Reading an antibody interface through its side chains

The target is a HIT domain-containing protein from Xanthomonadales: MDANLFALVPTHHYAGIQGNCLVIPRGHYENVLDMPDELGREVFRATRRLAHAMLAAFGCEGISTRQHNGPAGNQDVWHYHLHVFPRYANDGLYGGQKVRYATEERIALAARLRAALP

The starting binder is an antibody Fv, with heavy and light variable domains: VH: DVQLQESGPGLVKPSQSLSLTCSVTGYSYNPFDEDSWIRQFPGNKLEWMGYILDELEINFNPSLKSRFSITRDTSKNQFFLKLNSVTTEDTATYYCTRDNIFIPDINFWGQGTSVTVSS VL: DIQLTQTTSSLSASLGDRVTISCRASQDIYKNLNWYQQKPDGTVKLLIYYGSKLQSGVPSRFTASGSGRDYSLAISNLEQEDIATYFCQQYYNLTVTFGGGTKLEIK

Computed backbone of the complex, before any changes:
């Protein structure tokens, strides 16, 4: 169980990539360079559980994880967080436009993921 | 000026439910705002009761899990506490708070409201 | 749960003094610690976040430091308005916890 991490479906997604998640420590670490190893192991475990749930619930063809660390790494929020994306062939993750979820869609996707967690 | 104001009854009988409202003015919801209830017992001990984050993420102190609930209405800029099956041990001052998991400057407390559980 | 211990429950000091309040966590919390001031009327204010960072609008005579399990708040040049109870609070864990508080009186 993730005693130290939030795991949530954020308010926006890239077009064609519904069900994306954030893994966020409650504690403040600016980026990966500040993360304790112990917490990094918890993030990895949470990510793997989410990846399995996405494959089962959404039938996606792959999983991408993404984090931005430091200015040259395109970091814009200075609190460590990890994106987990369900992926489909030619879905256009890189370069795609962000779209706001309908609230009902967000709730339904989160419920499907929770039900599929191993 | 940001203000959080708790409201509700100051006296509740044992075995009943306690309901409180936090009304927020001077601040609109932002993404990742966390709304919480914290209580302070006689003798000054503070206890975090639980939070609601983005309508979807709710968590609470394990000591309260079956009795406590938190909800919010972003259109009214309010959030709510319900505590079931109260006893005299629930006598405390109740504070509502708003913070943001990404933005440390967002940290606001209400003035507190005193609740006594007594026959 | 992560326990926070403030071993000093009350302090008495004179105007202009410097005092230090300690907080010890039951495990490493990696500077995820806040300090709060509670005035006698019950009003609560954040003073310090992330173990040492001063909240906007808080006088610079408040300073804080620490790492690992051990944290401290220092108040220099004590003023009458500093009469309050001071609490530490950790946020490493989703279940937030507070220290027992240190009441400051000024002679």
């Amino acid at each position: 169980m993730d005693a130290n991490l939030f795991a949530l479906v954020p308010t926006h997604h890239y077009a064609g990539i519904q069900g994306n998640c954030l893994v966020i420590p409650r504690g403040h670490y600016e980026n990966v360079l500040d993360m304790p190893d112990e917490l990094g192991r918890e993030v990895f475990r949470a990510t793997r559980r989410l990846a399995h749930a996405m494959l089962a619930a959404f039938g996606c063809e792959g999983i991408s994880t993404r984090q931005h660390n430091g200015p040259a790494g395109n970091q814009d929020v200075w609190h460590y967080h990890l994106h987990v994306f369900p992926r489909y062939a030619n879905d256009g993750l890189y370069g795609g436009q962000k779209v706001r979820y309908a609230t009902e869609e967000r709730i339904a996707l989160a419920a499907r993921l929770r039900a599929a967690l191993p | 000026d940001v203000q959080l104001q708790e409201s509700g009854p100051g006296l509740v009988k044992p075995s009943q439910s306690l309901s409180l409202t936090c009304s927020v003015t001077g601040y609109s919801y932002n993404p990742f705002d966390e709304d919480s209830w914290i209580r302070q017992f006689p003798g000054n001990k503070l206890e975090w009761m639980g939070y609601i984050l983005d309508e979807l993420e709710i968590n609470f102190n394990p000591s309260l899990k079956s009795r406590f609930s938190i909800t919010r209405d972003t259109s009214k800029n309010q959030f709510f506490l319900k505590l079931n099956s109260v006893t005299t041990e629930d006598t405390a001052t109740y504070y509502c708070t708003r913070d943001n998991i990404f933005i440390p400057d967002i940290n606001f407390w209400g003035q507190g409201t005193s609740v006594t559980v007594s026959s | 749960d992560i326990q926070l211990t403030q071993t000093t429950s009350s302090l008495s000091a004179s105007l202009g003094d410097r005092v230090t309040i300690s907080c010890r966590a039951s495990q490493d919390i990696y500077k995820n610690l806040n300090w709060y001031q509670q005035k006698p009327d019950g009003t609560v204010k954040l003073l310090i976040y992330y173990g040492s960072k001063l909240q906007s609008g808080v006088p610079s005579r408040f300073t804080a430091s620490g790492s690992g399990r051990d944290y401290s708040l220092a108040i220099s040049n004590l003023e009458q308005e500093d009469i309050a109870t001071y609490f530490c609070q950790q946020y490493y864990n989703l279940t937030v916890t507070f220290g027992g508080g240190t009441k400051l009186e000024i002679k």

Numbering is sequential along each chain, and residues marked heavy or light belong to the antibody. The site combines hydrophobic strand residues of the target (F6, L8, L22, I24), neighboring loops carrying R26 to Y29, V77 and H79, and a helix bearing R106. The heavy chain covers the strands and helix, while the light chain meets A3 to F6 and R26 to Y29.

All structures and outcomes here are computed, and none has been confirmed by experiment. Each variant is compared with the reference, the best design up to that point.

What happens with E to T at heavy position 57? Predicted binding is improved, and this becomes the reference. The glutamate only grazed target F6 and A7, and the threonine only grazes L8, while heavy P104 picks up contact with target H28. Shedding a charge beside a hydrophobic patch may help, but such faint contacts offer no clear explanation.

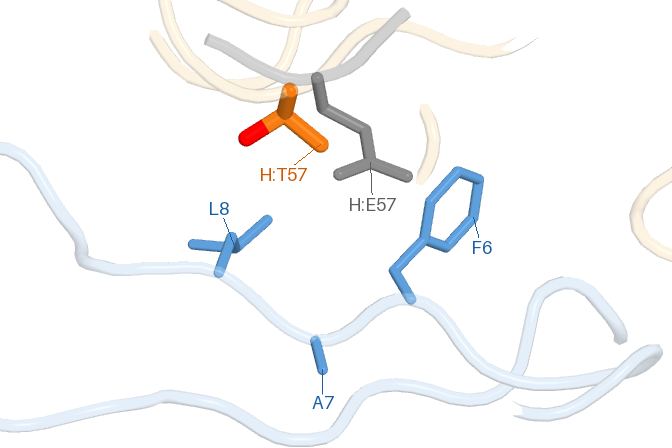
Heavy E to T at position 57 beside target F6, A7 and L8, with the old side chain gray, the new one orange and the target's residues blue. In every panel, a dashed line is a polar contact in that particular model; the text follows the consensus of the predictions, so the two can differ.

What about N to F at light position 93? The predicted loss is large, so the asparagine stays. It hydrogen bonded to target N4 and the A3 backbone, whereas phenylalanine rests against A3 and bonds to R26 through its backbone. Light Y91 and L94 also lose backbone bonds to target G27 and R26, respectively, suggesting that the bulky ring unsettles the loop.

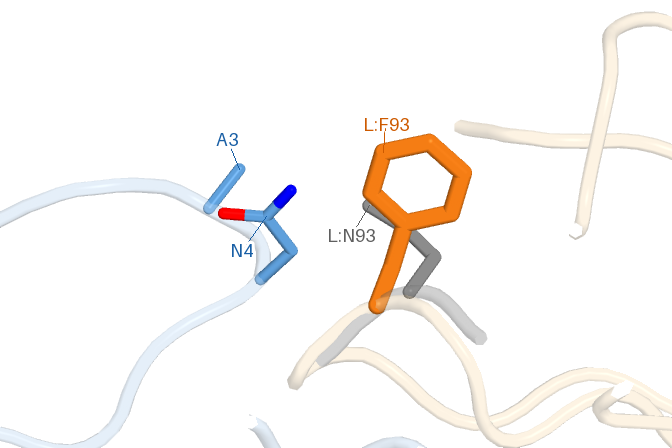
Light N to F at position 93, with target A3 and N4.

How do L to V at heavy position 53 and Y to D at light position 91 fare together? This variant is expected to be a weaker binder and is dropped. The shorter valine hardly reaches target F6, which leucine lay against. Aspartate still touches target R26 but loses the tyrosine's packing and backbone bond with G27. Either change could be responsible.

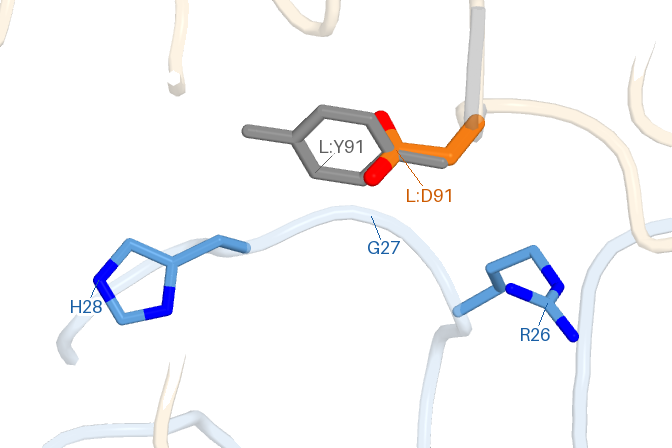
Light Y to D at position 91, with target R26, G27 and H28.

And P to E at heavy position 31 with Y to F at light position 91? The pair brings a predicted gain and becomes the reference. Proline had no stable contact, while glutamate hydrogen bonds to the side chain and backbone of target T11. Phenylalanine preserves the tyrosine's contacts with R26 and G27, so the hydroxyl looks dispensable. The T11 bonds are a plausible cause, though neither change is tested alone. Light N93 loses its bonds to A3 and N4 here, so these alone probably do not explain why phenylalanine failed there.

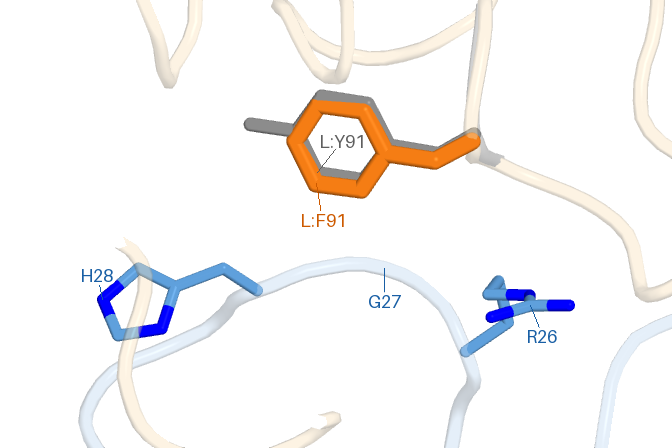
Light Y to F at position 91, with target R26, G27 and H28.

What follows from E to Y at heavy position 34 and Y to V at light position 92? Predicted binding is reduced, and neither is kept. Heavy 34 trades a salt bridge with target R26 for a hydrogen bond, and valine only skims a surface where tyrosine pressed against target N4. Light N32 and Y50 lose hydrogen bonds too. Poorer charge pairing and looser packing could both contribute.

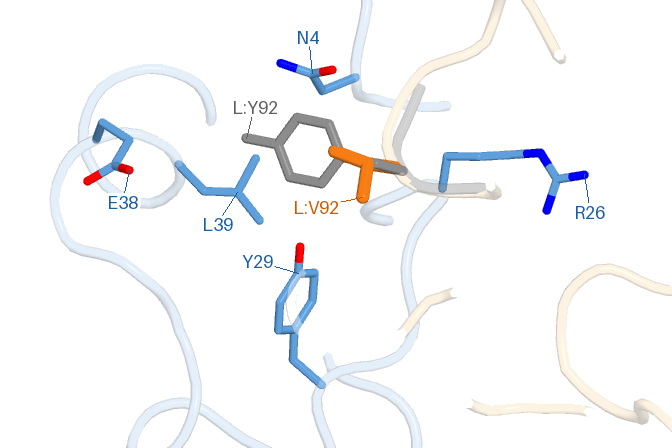
Light Y to V at position 92, with target N4, R26 and Y29.

What if the heavy chain takes E to N at position 31 and E to K at position 55? The variant is predicted to bind more weakly and is set aside. Asparagine touches target T11 without the glutamate's hydrogen bonds. At 55, the salt bridge to target R106 disappears and lysine merely brushes I107. A positive charge probably sits poorly near that arginine, but the two effects cannot be separated.

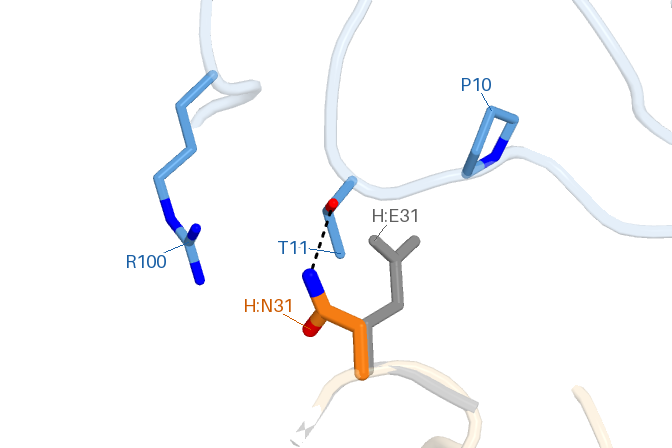
Heavy E to N at position 31, with target P10 and T11.

How does the heavy chain respond to F to I at position 32 and L to E at position 56? The result is a predicted loss, so the reference stands. Isoleucine gives up the ring's contacts with target L8 and L22 and just reaches I24. Glutamate keeps the leucine's contacts with I107 and A110, loses R106 and adds a salt bridge to R114. That bridge apparently cannot offset the lost packing.

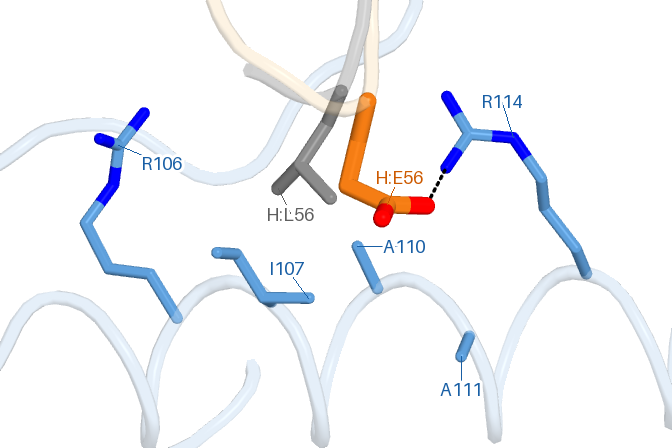
Heavy L to E at position 56, with target R106, I107, A110 and R114.

What do Y to M at heavy position 51 and F to W at heavy position 102 do? Predicted binding is essentially unchanged, and neither is adopted. Methionine meets target F6 as tyrosine did. Tryptophan keeps the phenylalanine's contacts with I24, V77 and H79 and extends to H81. There seems to be room for a larger ring, with no evident benefit in this pairing.

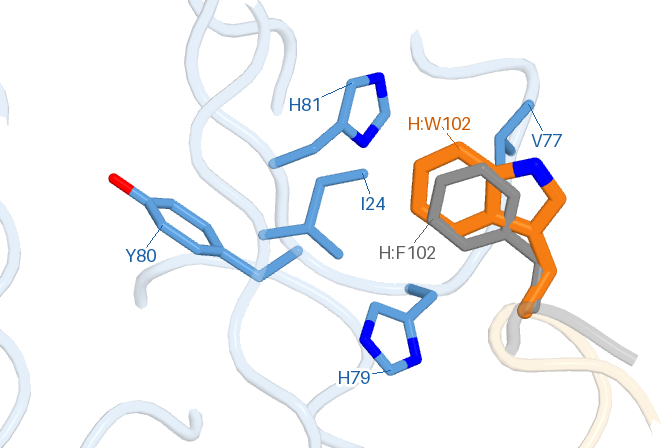
Heavy F to W at position 102, with target I24, V77, H79 and H81.

And F to S at heavy position 102, on its own? This scores far below the reference in predicted binding and is discarded. Serine still touches target H79 but loses I24 and V77, and heavy E31 loses part of its hold on T11. As a lone change, it points to the ring as an anchor, probably because it covers hydrophobic surface that a small polar side chain cannot.

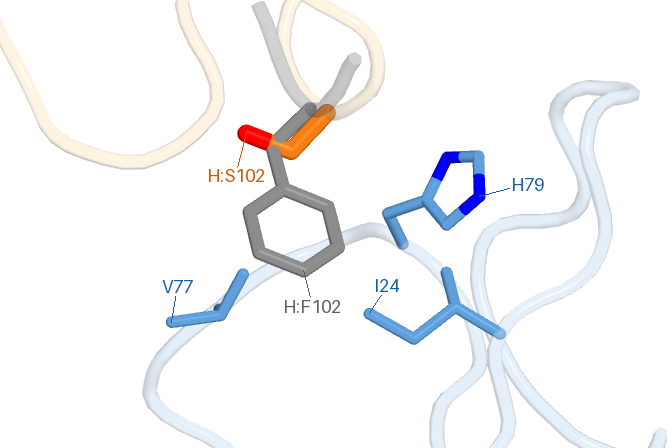
Heavy F to S at position 102, with target I24, V77 and H79.

Where does L to I at heavy position 56 lead? Predicted binding is about level, so leucine remains. Isoleucine retains target I107 and A110 but loses contact with R106 and the backbone bond to R114. Either hydrophobic shape seems to suit this face of the helix.

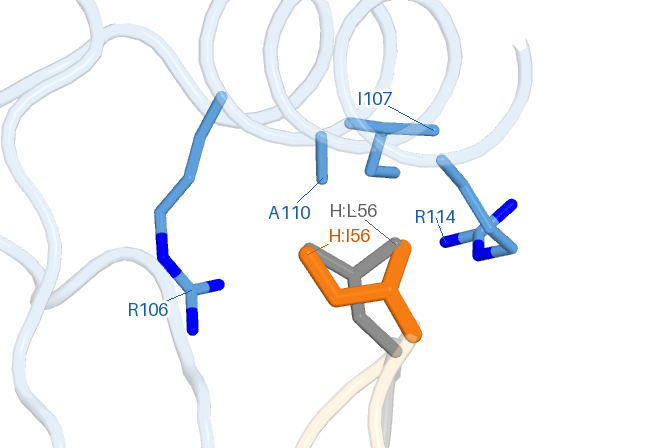
Heavy L to I at position 56, with target R106, I107, A110 and R114.

What comes of Y to H at position 50 and V to L at position 96, both in the light chain? The variant is predicted to bind more tightly and becomes the reference. Histidine stays against target H28 but bonds to its backbone, where tyrosine bonded to its side chain. Leucine settles against R26, which valine only grazed. Heavy P104 and light F91 also gain contact with H28, and heavy F102 with H81. A snugger fit is the likely reason, though the credit cannot be divided.

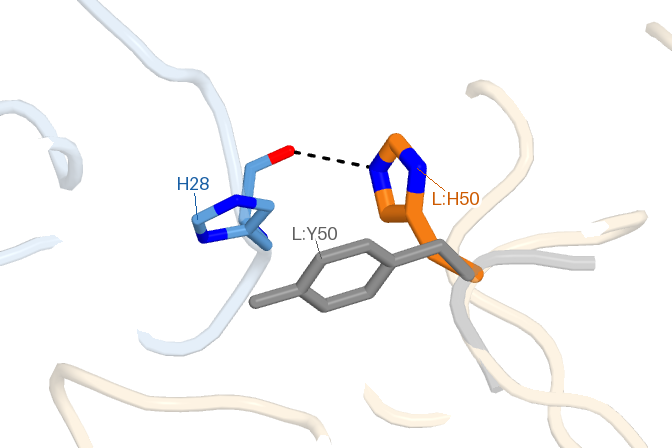
Light Y to H at position 50, with target H28.

What about I to H at heavy position 101 with F to R at heavy position 102? Predicted binding is sharply reduced, and both are rejected. Isoleucine lay against target F6 and I24 and made a backbone bond to H79; histidine offers only a hydrogen bond to R26. Arginine keeps V77 but loses I24, H79 and H81. As with serine, polar side chains seem ill suited to this hydrophobic patch.

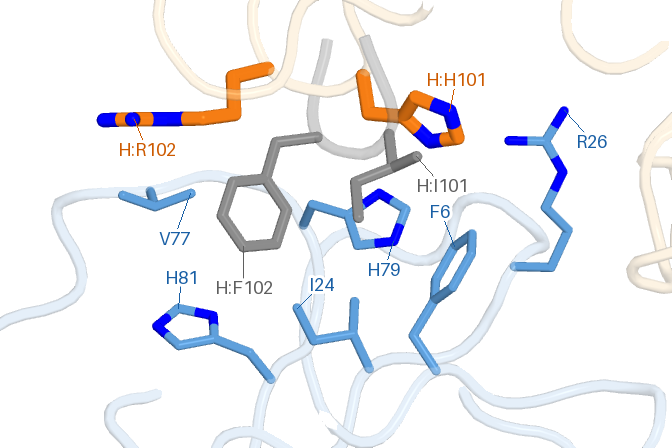
Heavy I to H at position 101 and F to R at position 102, with target F6, I24, R26, V77, H79 and H81.

How do D to Q at heavy position 54 and K to T at light position 53 compare? Predicted binding hardly moves, and the reference is retained. Glutamine loses the aspartate's salt bridge to target R106, while neither residue at light 53 makes lasting contact. Heavy E55 still pairs with R106, which may make the lost bridge redundant.

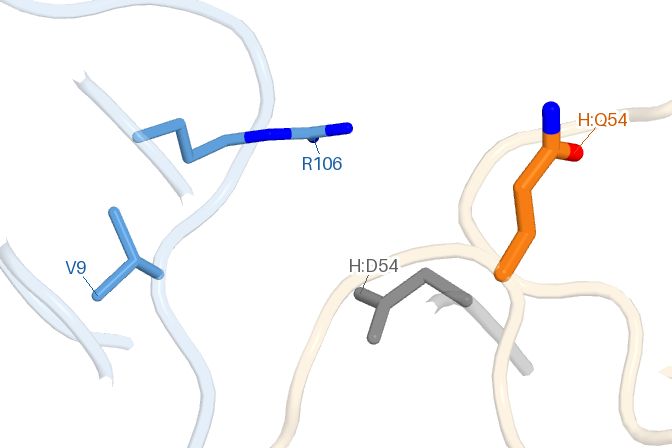
Heavy D to Q at position 54, with target V9 and R106.

What is the effect of Y to T at heavy position 51 and L to I at light position 94? Predicted binding is about the same, and neither is carried forward. Threonine loses the tyrosine's contact with target F6. Isoleucine, like leucine, lies along A3 to F6 and bonds backbone to backbone with A3, though packing replaces the backbone bond to R26. Heavy 51 appears tolerant, perhaps because other residues also cover F6.

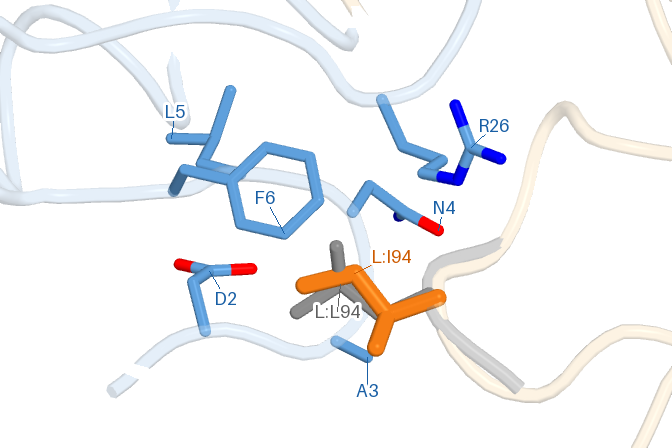
Light L to I at position 94, with target A3, N4, L5, F6 and R26.

The best design overall carries P to E at heavy 31, E to T at heavy 57, Y to H at light 50, Y to F at light 91 and V to L at light 96. It has a confidently modelled interface and is expected to be a much stronger binder than the start.

Its sequence is: VH: DVQLQESGPGLVKPSQSLSLTCSVTGYSYNEFDEDSWIRQFPGNKLEWMGYILDELTINFNPSLKSRFSITRDTSKNQFFLKLNSVTTEDTATYYCTRDNIFIPDINFWGQGTSVTVSS VL: DIQLTQTTSSLSASLGDRVTISCRASQDIYKNLNWYQQKPDGTVKLLIYHGSKLQSGVPSRFTASGSGRDYSLAISNLEQEDIATYFCQQFYNLTLTFGGGTKLEIK

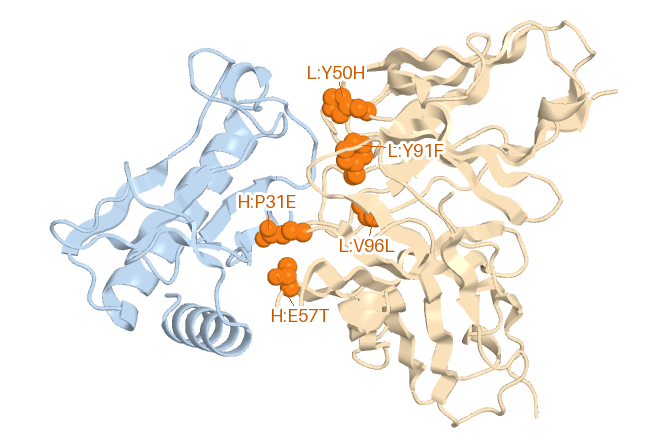
The whole final complex, with the target pale blue, the binder pale orange and side chains that differ from the start as orange spheres.

The predictions favor a hydrophobic center, above all a large aromatic at heavy 102 over target I24, V77 and H79. Evidence from paired changes also supports isoleucine at heavy 101, phenylalanine at heavy 32 and leucine at heavy 53. Around these, the favored designs place glutamates at heavy 31, 34 and 55, facing target T11, R26 and R106, with threonine at heavy 57 and leucine or isoleucine at heavy 56. In the light chain they have rings at 91 and 92, asparagine at 93, histidine at 50 and aliphatic side chains at 94 and 96, fitted around the target's A3 to F6 and R26 to Y29. Heavy 51 and 54 look more forgiving. The predictions argue against small or charged residues at heavy 102 and a bulky ring at light 93, and, less certainly, against lysine facing R106 or shrinking the side chains that cover the strands.